Designing a nanobody against Helicobacter diaminopimelate epimerase

The target, diaminopimelate epimerase from Helicobacter: MQFIKYSSSGNDFLVFHTDVCDNGTRASLARRVCERHNGIGADGMVVLIPAKNVDYAYEWEFYNADGSRAKMCGNASRSVGHYAYTEGIAPRTHCFLSEVGLIGIELDKDDTTLVQSDLGVYTLIQEHIIESNPYGVDSWSLLDTGVPHLVGFVECENALPTKRDTILRDLRVKYNANITLVCVGAERIEYMTYERGVEDITLACGTGAAAAFVLALRNGLCENKAVLIPPSKETLWLSLGVDSHILFKGEVKRIARCDWFLGE

The starting nanobody, numbered sequentially along its chain: EVQLQASGGGLVQAGGSLRLSCAASRSDFSIYSSGWYRQAPGKQRELVASIYPNGDTNYPDSVKGRFAISRDNAENTVYLQMNSLKPEDTAVYYCNTRKGLRAEFWGQGTQVTVSS

The two are predicted to dock like this:
Amino acid sequence: MQFIKYSSSGNDFLVFHTDVCDNGTRASLARRVCERHNGIGADGMVVLIPAKNVDYAYEWEFYNADGSRAKMCGNASRSVGHYAYTEGIAPRTHCFLSEVGLIGIELDKDDTTLVQSDLGVYTLIQEHIIESNPYGVDSWSLLDTGVPHLVGFVECENALPTKRDTILRDLRVKYNANITLVCVGAERIEYMTYERGVEDITLACGTGAAAAFVLALRNGLCENKAVLIPPSKETLWLSLGVDSHILFKGEVKRIARCDWFLGE
Amino acid sequence: EVQLQASGGGLVQAGGSLRLSCAASRSDFSIYSSGWYRQAPGKQRELVASIYPNGDTNYPDSVKGRFAISRDNAENTVYLQMNSLKPEDTAVYYCNTRKGLRAEFWGQGTQVTVSS
Repeated sequence: MQFIKYSSSGNDFLVFHTDVCDNGTRASLARRVCERHNGIGADGMVVLIPAKNVDYAYEWEFYNADGSRAKMCGNASRSVGHYAYTEGIAPRTHCFLSEVGLIGIELDKDDTTLVQSDLGVYTLIQEHIIESNPYGVDSWSLLDTGVPHLVGFVECENALPTKRDTILRDLRVKYNANITLVCVGAERIEYMTYERGVEDITLACGTGAAAAFVLALRNGLCENKAVLIPPSKETLWLSLGVDSHILFKGEVKRIARCDWFLGE
Repeated sequence: EVQLQASGGGLVQAGGSLRLSCAASRSDFSIYSSGWYRQAPGKQRELVASIYPNGDTNYPDSVKGRFAISRDNAENTVYLQMNSLKPEDTAVYYCNTRKGLRAEFWGQGTQVTVSS
């Protein structure tokens, strides 16, 4: 069987499509193909499946490398959108159904490696949270951009953490949320996310970029569009669209077409 | 429900041209996209051209600039103009019409053989 390997902001995925219903074996397939030494190697496997109605182009089945189902990943959605376009499944502009609802996709007309996902709206859960920390955060905010994030702003002259630590872990456990630290520069916003489930700092958390952006906007620190820089140092473009939908744009790399020989 | 008939394949020398046709029993190009795919022996089927309801086209780098997809709504027909053919273009060519993954119809293949 064939997979297309994608990378979106350093988050890699194996993508294929099928009209065959899962018979309970796809979680095992995901573990085998995602394994770095005995498989192809990826952070996850995404399967495009037929839509149930005319309002969207396809649905997805999104598997983490450990075979568990995931509900949403902004990097995966951009890779899937590019896959659908390059395989002739959907036009540059379309939507698909995820477990968290419809996801809007738009490939840039001049450079189709730039893919925008419509991540929908956010929910502010709590503000003015006080937690002792070494990063210089005076108060934290908790919000949901598809998953919960505890967000703190720091002065940019204090570098963002590059390695996990016990403070990030303890906050993640206490709030049951991703932990996102943000510094707002003159021309760009830098951020990092200690991601629940990964239990480490990730290269480019899409929902974390969304959380950083909307709080920076709410605090008057940026306009309704901004450039965000994750740990991978890639450029991400965040903007506010119609009905306050968060639009998340970044480069997608179509790395390889892989023929898998070891069966389903 | 939709029947697709691909034709126009054959043997051609490298550097030559062919035009493939895909006649549909019915079509609505304002709703459905159309595509040409190819499959060489021992390989997976791959997209070589698509055309969407709004008229936008898409090509992989391997054929971009050499292949052109078009359609004729009055004839319910989709075409693939193949220029500057190479031996690696040798394959069975299939056409389809679809709306995402919800509705998809495939034609029978037409063989294209490019001799060196």

All structures and outcomes here were computed, and none was confirmed by experiment.

1. The first candidate was R98T+L101T, both in the nanobody's CDR3. R98 had rested against target G88 and I89, while L101 lay among target H17, L48, I49, P50, Y58 and I89 and made a backbone hydrogen bond to target A57. Engineered into the starting design, the pair greatly loosened predicted binding and was dropped. No reliable bound structure emerged. Short, polar threonines probably could not cover the same surface, though either change could have been responsible.

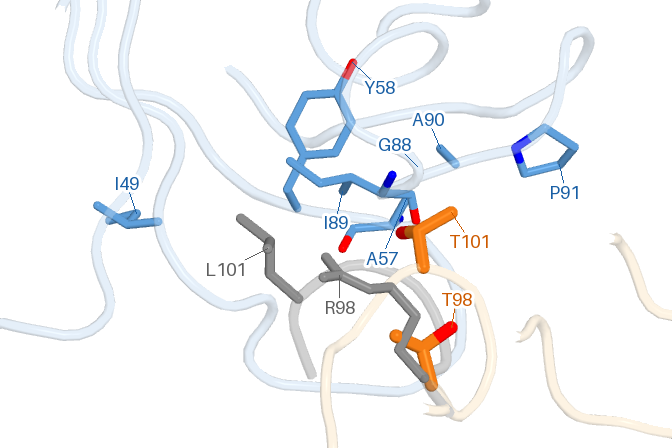
R98T+L101T laid onto the earlier pose near target I49, A57, Y58 and I89, with old side chains gray, new ones orange and target residues blue. In every panel, a dashed line is a polar contact in that particular model; only those that persist from model to model count as bonds in the text.

2. D56E lengthened a CDR2 residue that formed a salt bridge with target R92. Set against the starting design, its predicted binding was superior, and it became the best design so far. E56 kept the salt bridge, hydrogen-bonded to the backbone of target R92 and packed against target P91 and R92. Nanobody R102 also gained contact with target A51. The extra methylene probably let the same charge reach a more favorable position.

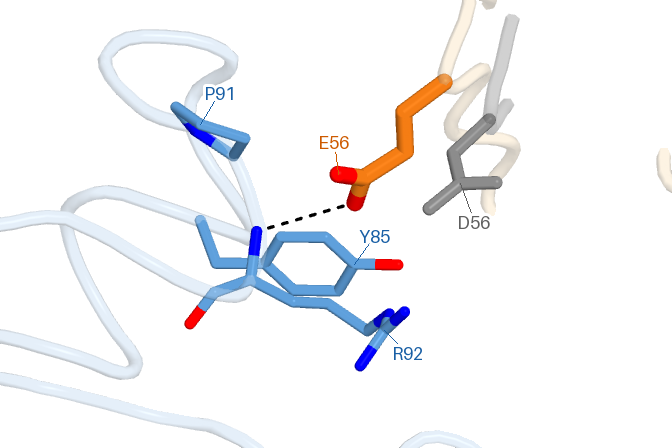
D56E beside target Y85, P91 and R92.

3. Y52W+L101Y enlarged two nanobody side chains. Y52, in CDR2, had packed against target A90 and P91 and hydrogen-bonded to the A90 backbone, while L101 occupied the largely nonpolar pocket around target L48, I49 and I89. The pair produced much weaker predicted binding and was discarded. Its placement on the target was too uncertain to assign contacts. Crowding at either site was a plausible cause.

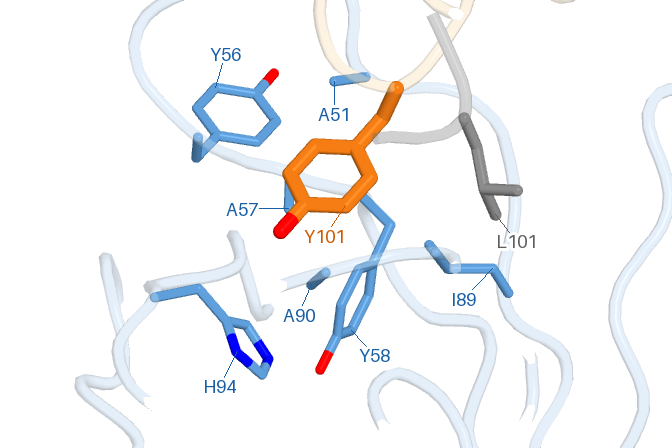
L101Y laid onto the earlier pose, near target A57, Y58, I89 and A90.

4. S34M+R102F changed CDR1 residue S34, which had no consistent target contact, and CDR3 residue R102, which touched target A51, N53 and V54. Against the best design so far, the candidate likely won on binding by a wide margin, and both changes were carried forward. M34 made no consistent contact either. F102 lay along the target loop from A51 to V54, now including K52, while nanobody L101 lost contact with target P50. A nonpolar ring may have suited this loop better than a charged group, but this comparison could not separate the two changes.

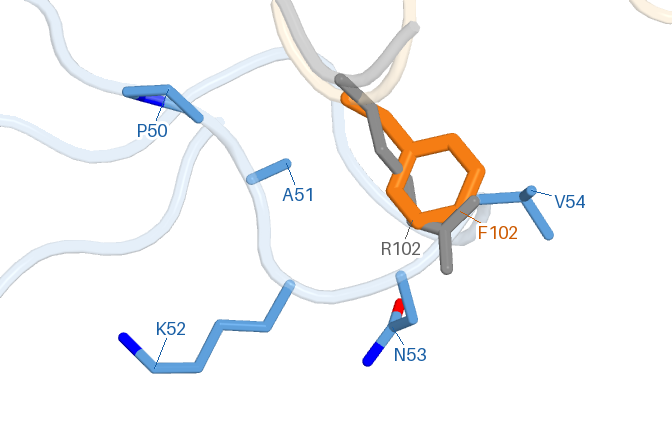
R102F against the target loop from P50 to V54.

5. F102L replaced the nanobody ring lying on target A51, K52, N53 and V54. Engineered into the best design so far, it roughly preserved predicted binding, and F102 was retained. Leucine touched the same residues, and nanobody E56 regained a contact with target P91. The site therefore seemed to need a sizable nonpolar side chain, with no special requirement for an aromatic one.

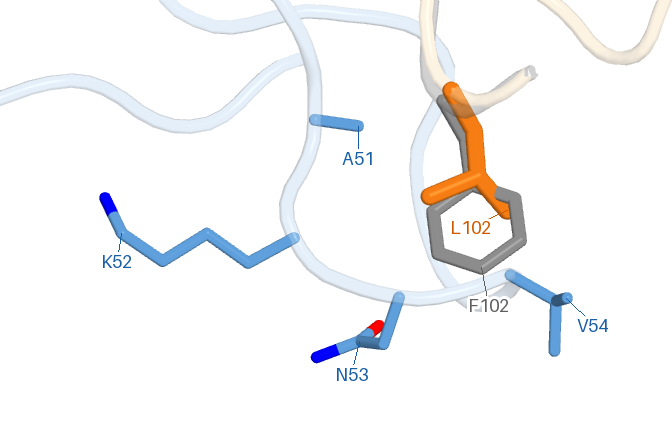
F102L alongside target A51, K52, N53 and V54.

6. N58D+L101Q altered CDR2 and CDR3 together. Nanobody N58 had packed against target Y85 and hydrogen-bonded to both its backbone and its side chain, and L101 sat in its pocket. Compared with the best design so far, predicted binding was far inferior, and neither change was kept. No dependable binding arrangement was found. Aspartate lacks asparagine's side-chain hydrogen-bond donor, and glutamine brings a polar amide into nonpolar surroundings, so either could have been costly.

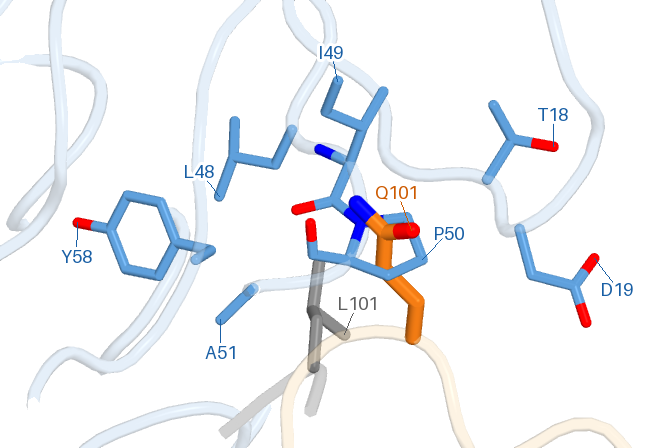
L101Q laid onto the earlier pose, near target L48, I49, P50 and Y58.

7. G55D+K99R changed G55 in CDR2, which had no regular contact with the target, and K99 in CDR3, which leaned on target V54. The pair produced tighter predicted binding and became the best design so far. D55 also lacked a regular contact, whereas R99 kept the packing on target V54 and added a hydrogen bond to its backbone. Nanobody E56 packed on target P91 as well. Arginine's guanidinium group is well suited to reaching backbone carbonyls, which may explain the gain, although neither change was tested alone.

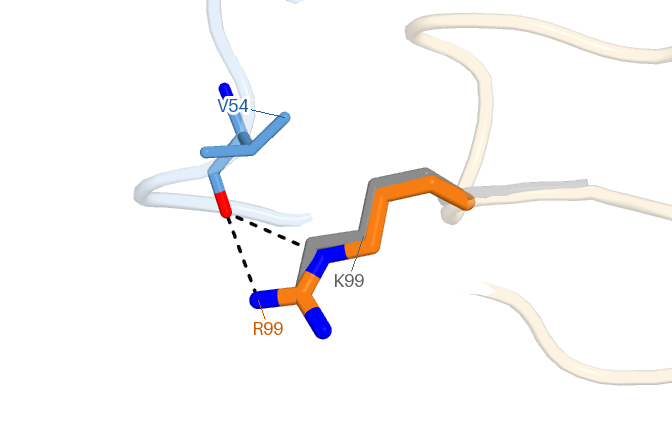
K99R next to target V54.

8. G100Y added a large side chain to a CDR3 glycine that only grazed target A57 and I89. Against the best design so far, it likely lost heavily on binding, so glycine stayed. Y100 packed against target Y56, A57, A90 and P91, and these added contacts did not explain the loss. Glycine may have allowed a backbone shape or a close approach that tyrosine could not. More contact did not by itself make a better design.

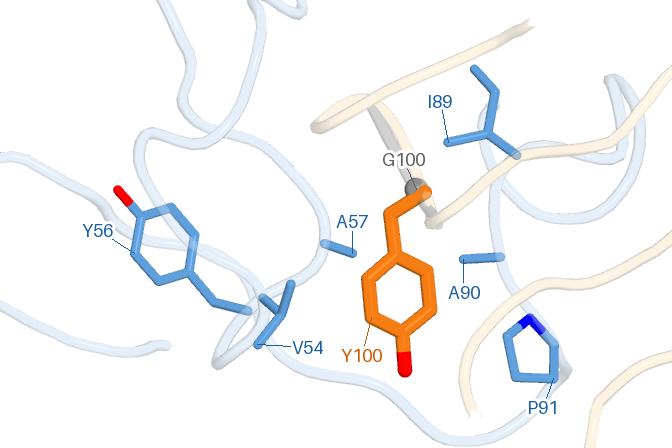
G100Y among target Y56, A57, I89, A90 and P91.

9. F102D put a short, acidic side chain in place of the nanobody ring covering target A51 to V54. Introduced into the best design so far, it sharply loosened predicted binding and was rejected. D102 only brushed target A51. Nanobody R99 lost its hydrogen bond to target V54, although L101 regained target P50. Aspartate was probably too small and too polar to cover the loop as phenylalanine and leucine had.

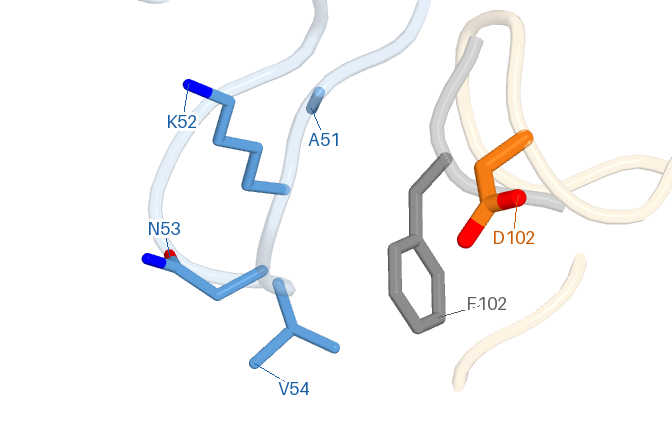
F102D near target A51, K52, N53 and V54.

10. G100N+L101P changed neighbors in CDR3: the glycine that skimmed target A57 and I89, and the leucine whose backbone bonded to target A57. Set against the best design so far, the candidate's predicted binding was far inferior, and it was set aside. The complex could not be modelled with confidence. Proline has no backbone NH and restricts the chain, while asparagine is less flexible than glycine, so the loop may have lost its shape.

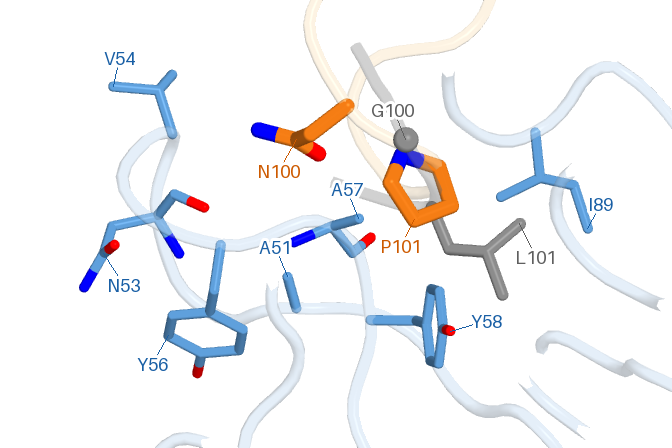
G100N+L101P laid onto the earlier pose, near target V54, A57, Y58 and I89.

11. N58Q+L101V lengthened the nanobody amide that bonded to target Y85 and shortened the side chain packed against target H17, L48, I49, Y58 and I89. The result was much weaker predicted binding, and the best design so far was unchanged. No trustworthy pose was obtained. Both changes conserved chemical character, which suggested that length or shape mattered at one or both sites.

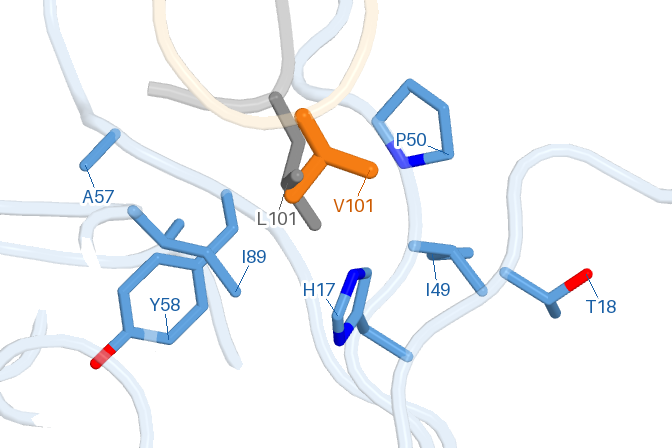
L101V with target H17, I49, A57, Y58 and I89.

12. I31F+L101Y placed aromatic rings at CDR1 residue I31, which had touched target V54, and at L101 in the pocket. Against the best design so far, it likely lost on binding by a large margin and was not kept. F31 had no lasting target contact. Y101 reached target T18 and P50 and added hydrogen bonds to the backbone of target T18, D19 and A51, but no longer packed on target I89. Nanobody Y52 and R99 lost their hydrogen bonds to target G88 and V54, respectively. The larger ring may have shifted the nanobody, though I31F could also have contributed.

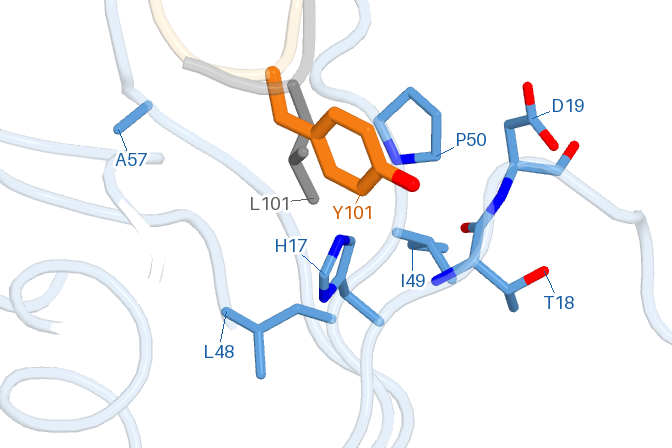
L101Y among target H17, T18, D19, L48, I49, P50 and A57.

13. G100A+L101F added a methyl group to the nanobody glycine near target A57 and I89 and exchanged the pocket leucine for a ring. Built into the best design so far, the pair greatly loosened predicted binding and was abandoned. The bound arrangement remained unresolved. Both new side chains were nonpolar, so the likelier problem was extra bulk or the loss of glycine's backbone freedom.

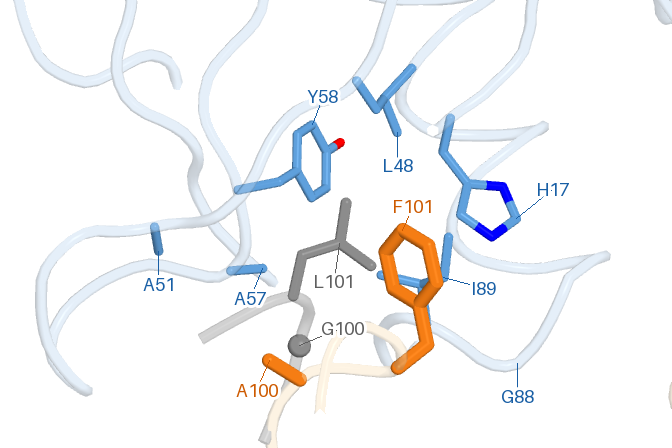
G100A+L101F laid onto the earlier pose, near target H17, L48, A57, Y58 and I89.

14. E56F+F102E exchanged the chemistry of two nanobody positions. E56 had paired with target R92 and packed on target P91, and F102 had covered target A51 to V54. Beside the best design so far, predicted binding was far inferior, and both changes were dropped. There was no credible pose to inspect. Phenylalanine cannot form a salt bridge, and glutamate placed a charge where aspartate had fared poorly, so both may have hurt.

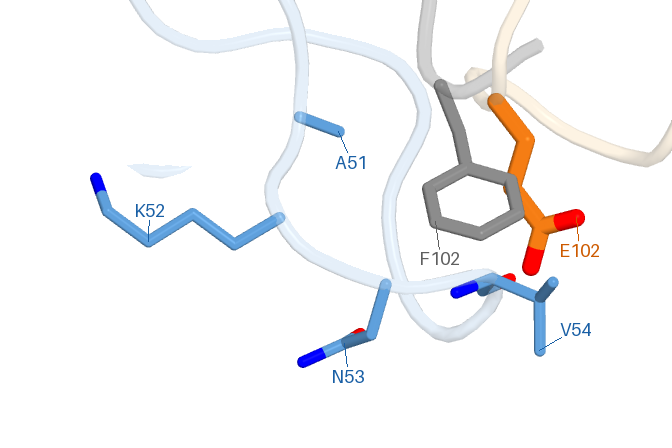
F102E laid onto the earlier pose, beside target A51, K52, N53 and V54.

15. F102R restored the nanobody's original arginine in place of the ring on target A51 to V54, leaving M34 in place. It produced much weaker predicted binding, and F102 stayed. R102 packed on target N53 and V54 and hydrogen-bonded to the backbone of target K52, but lost target A51. As with F102D, nanobody R99 lost its bond to target V54 and L101 regained target P50. This isolated reversal suggested that R102F had supplied much of the gain in candidate 4, and that the site preferred nonpolar packing to either charge.

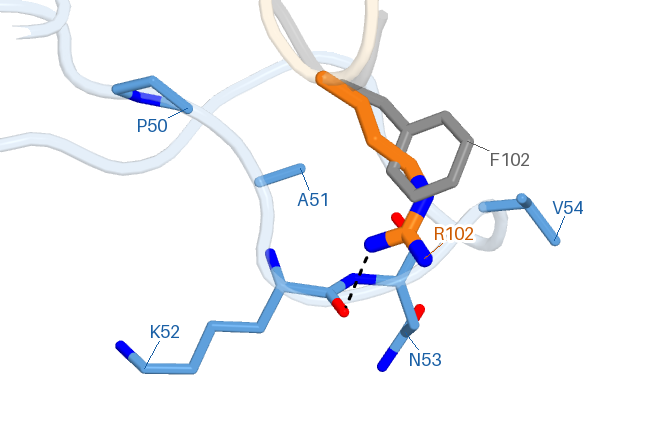
F102R against the target loop from P50 to V54.

16. Y52K+G100Y replaced nanobody Y52, which packed on target A90 and P91 and bonded to the backbone of target G88 and A90, and G100, which lightly touched target A57 and I89. Against the best design so far, the pair likely lost badly on binding and was not adopted. No convincing complex was predicted. G100Y had been very costly alone, so this result said little about lysine at position 52.

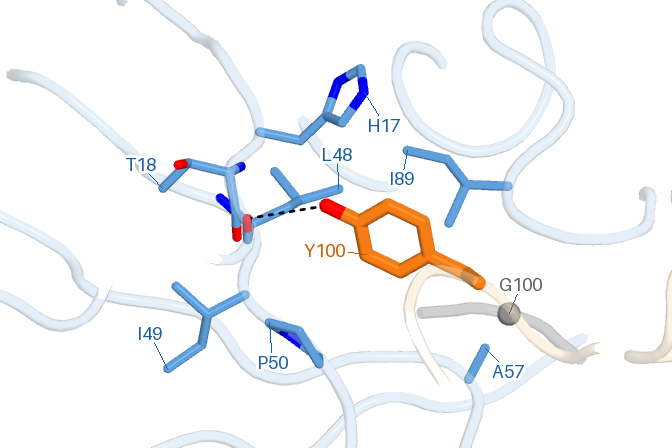
G100Y with target I49, P50, A57 and I89.

The best design overall was candidate 7, carrying S34M+G55D+D56E+K99R+R102F. Its interface was modelled with confidence, and its predicted binding was far stronger than that of the start.

Its sequence: EVQLQASGGGLVQAGGSLRLSCAASRSDFSIYSMGWYRQAPGKQRELVASIYPNDETNYPDSVKGRFAISRDNAENTVYLQMNSLKPEDTAVYYCNTRRGLFAEFWGQGTQVTVSS

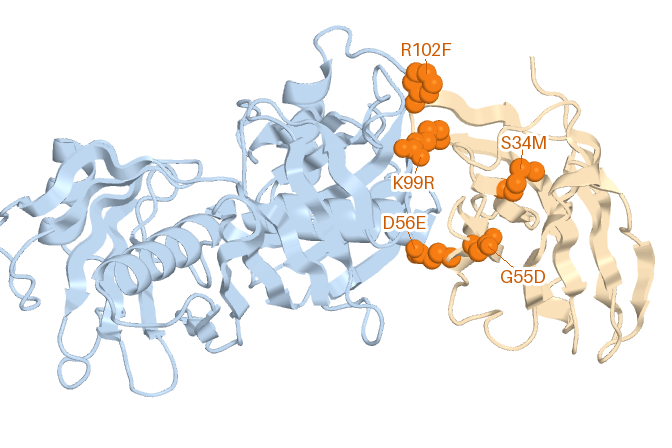
The whole final complex, with the target pale blue, the nanobody pale orange and side chains that differ from the start shown as orange spheres.

The predictions favored a compact, nonpolar CDR3 tip. Nanobody L101 filled the pocket of target H17, L48, I49, Y58 and I89 and bonded through its backbone to target A57. Every candidate that replaced it fared far worse, although each carried a second change. Beside it, the predictions favored glycine at nanobody position 100 and phenylalanine or leucine at 102, covering target A51 to V54.

Around this tip, they favored polar groups with the reach to meet a partner: nanobody E56 for target R92 and, less certainly, R99 for the backbone of target V54. Nanobody Y52 on target A90 and P91, N58 on target Y85, R98 on target I89 and I31 on target V54 appeared worth keeping, though none was changed alone. Framework residues Y37, Q44 and L47, which between them met target Q2, E87 and G88, were never varied, and nanobody M34 and D55 had no demonstrated role. The changes to avoid, on these predictions, were a charge at nanobody position 102, bulk at 100, and any replacement of L101, even one that offered more contacts.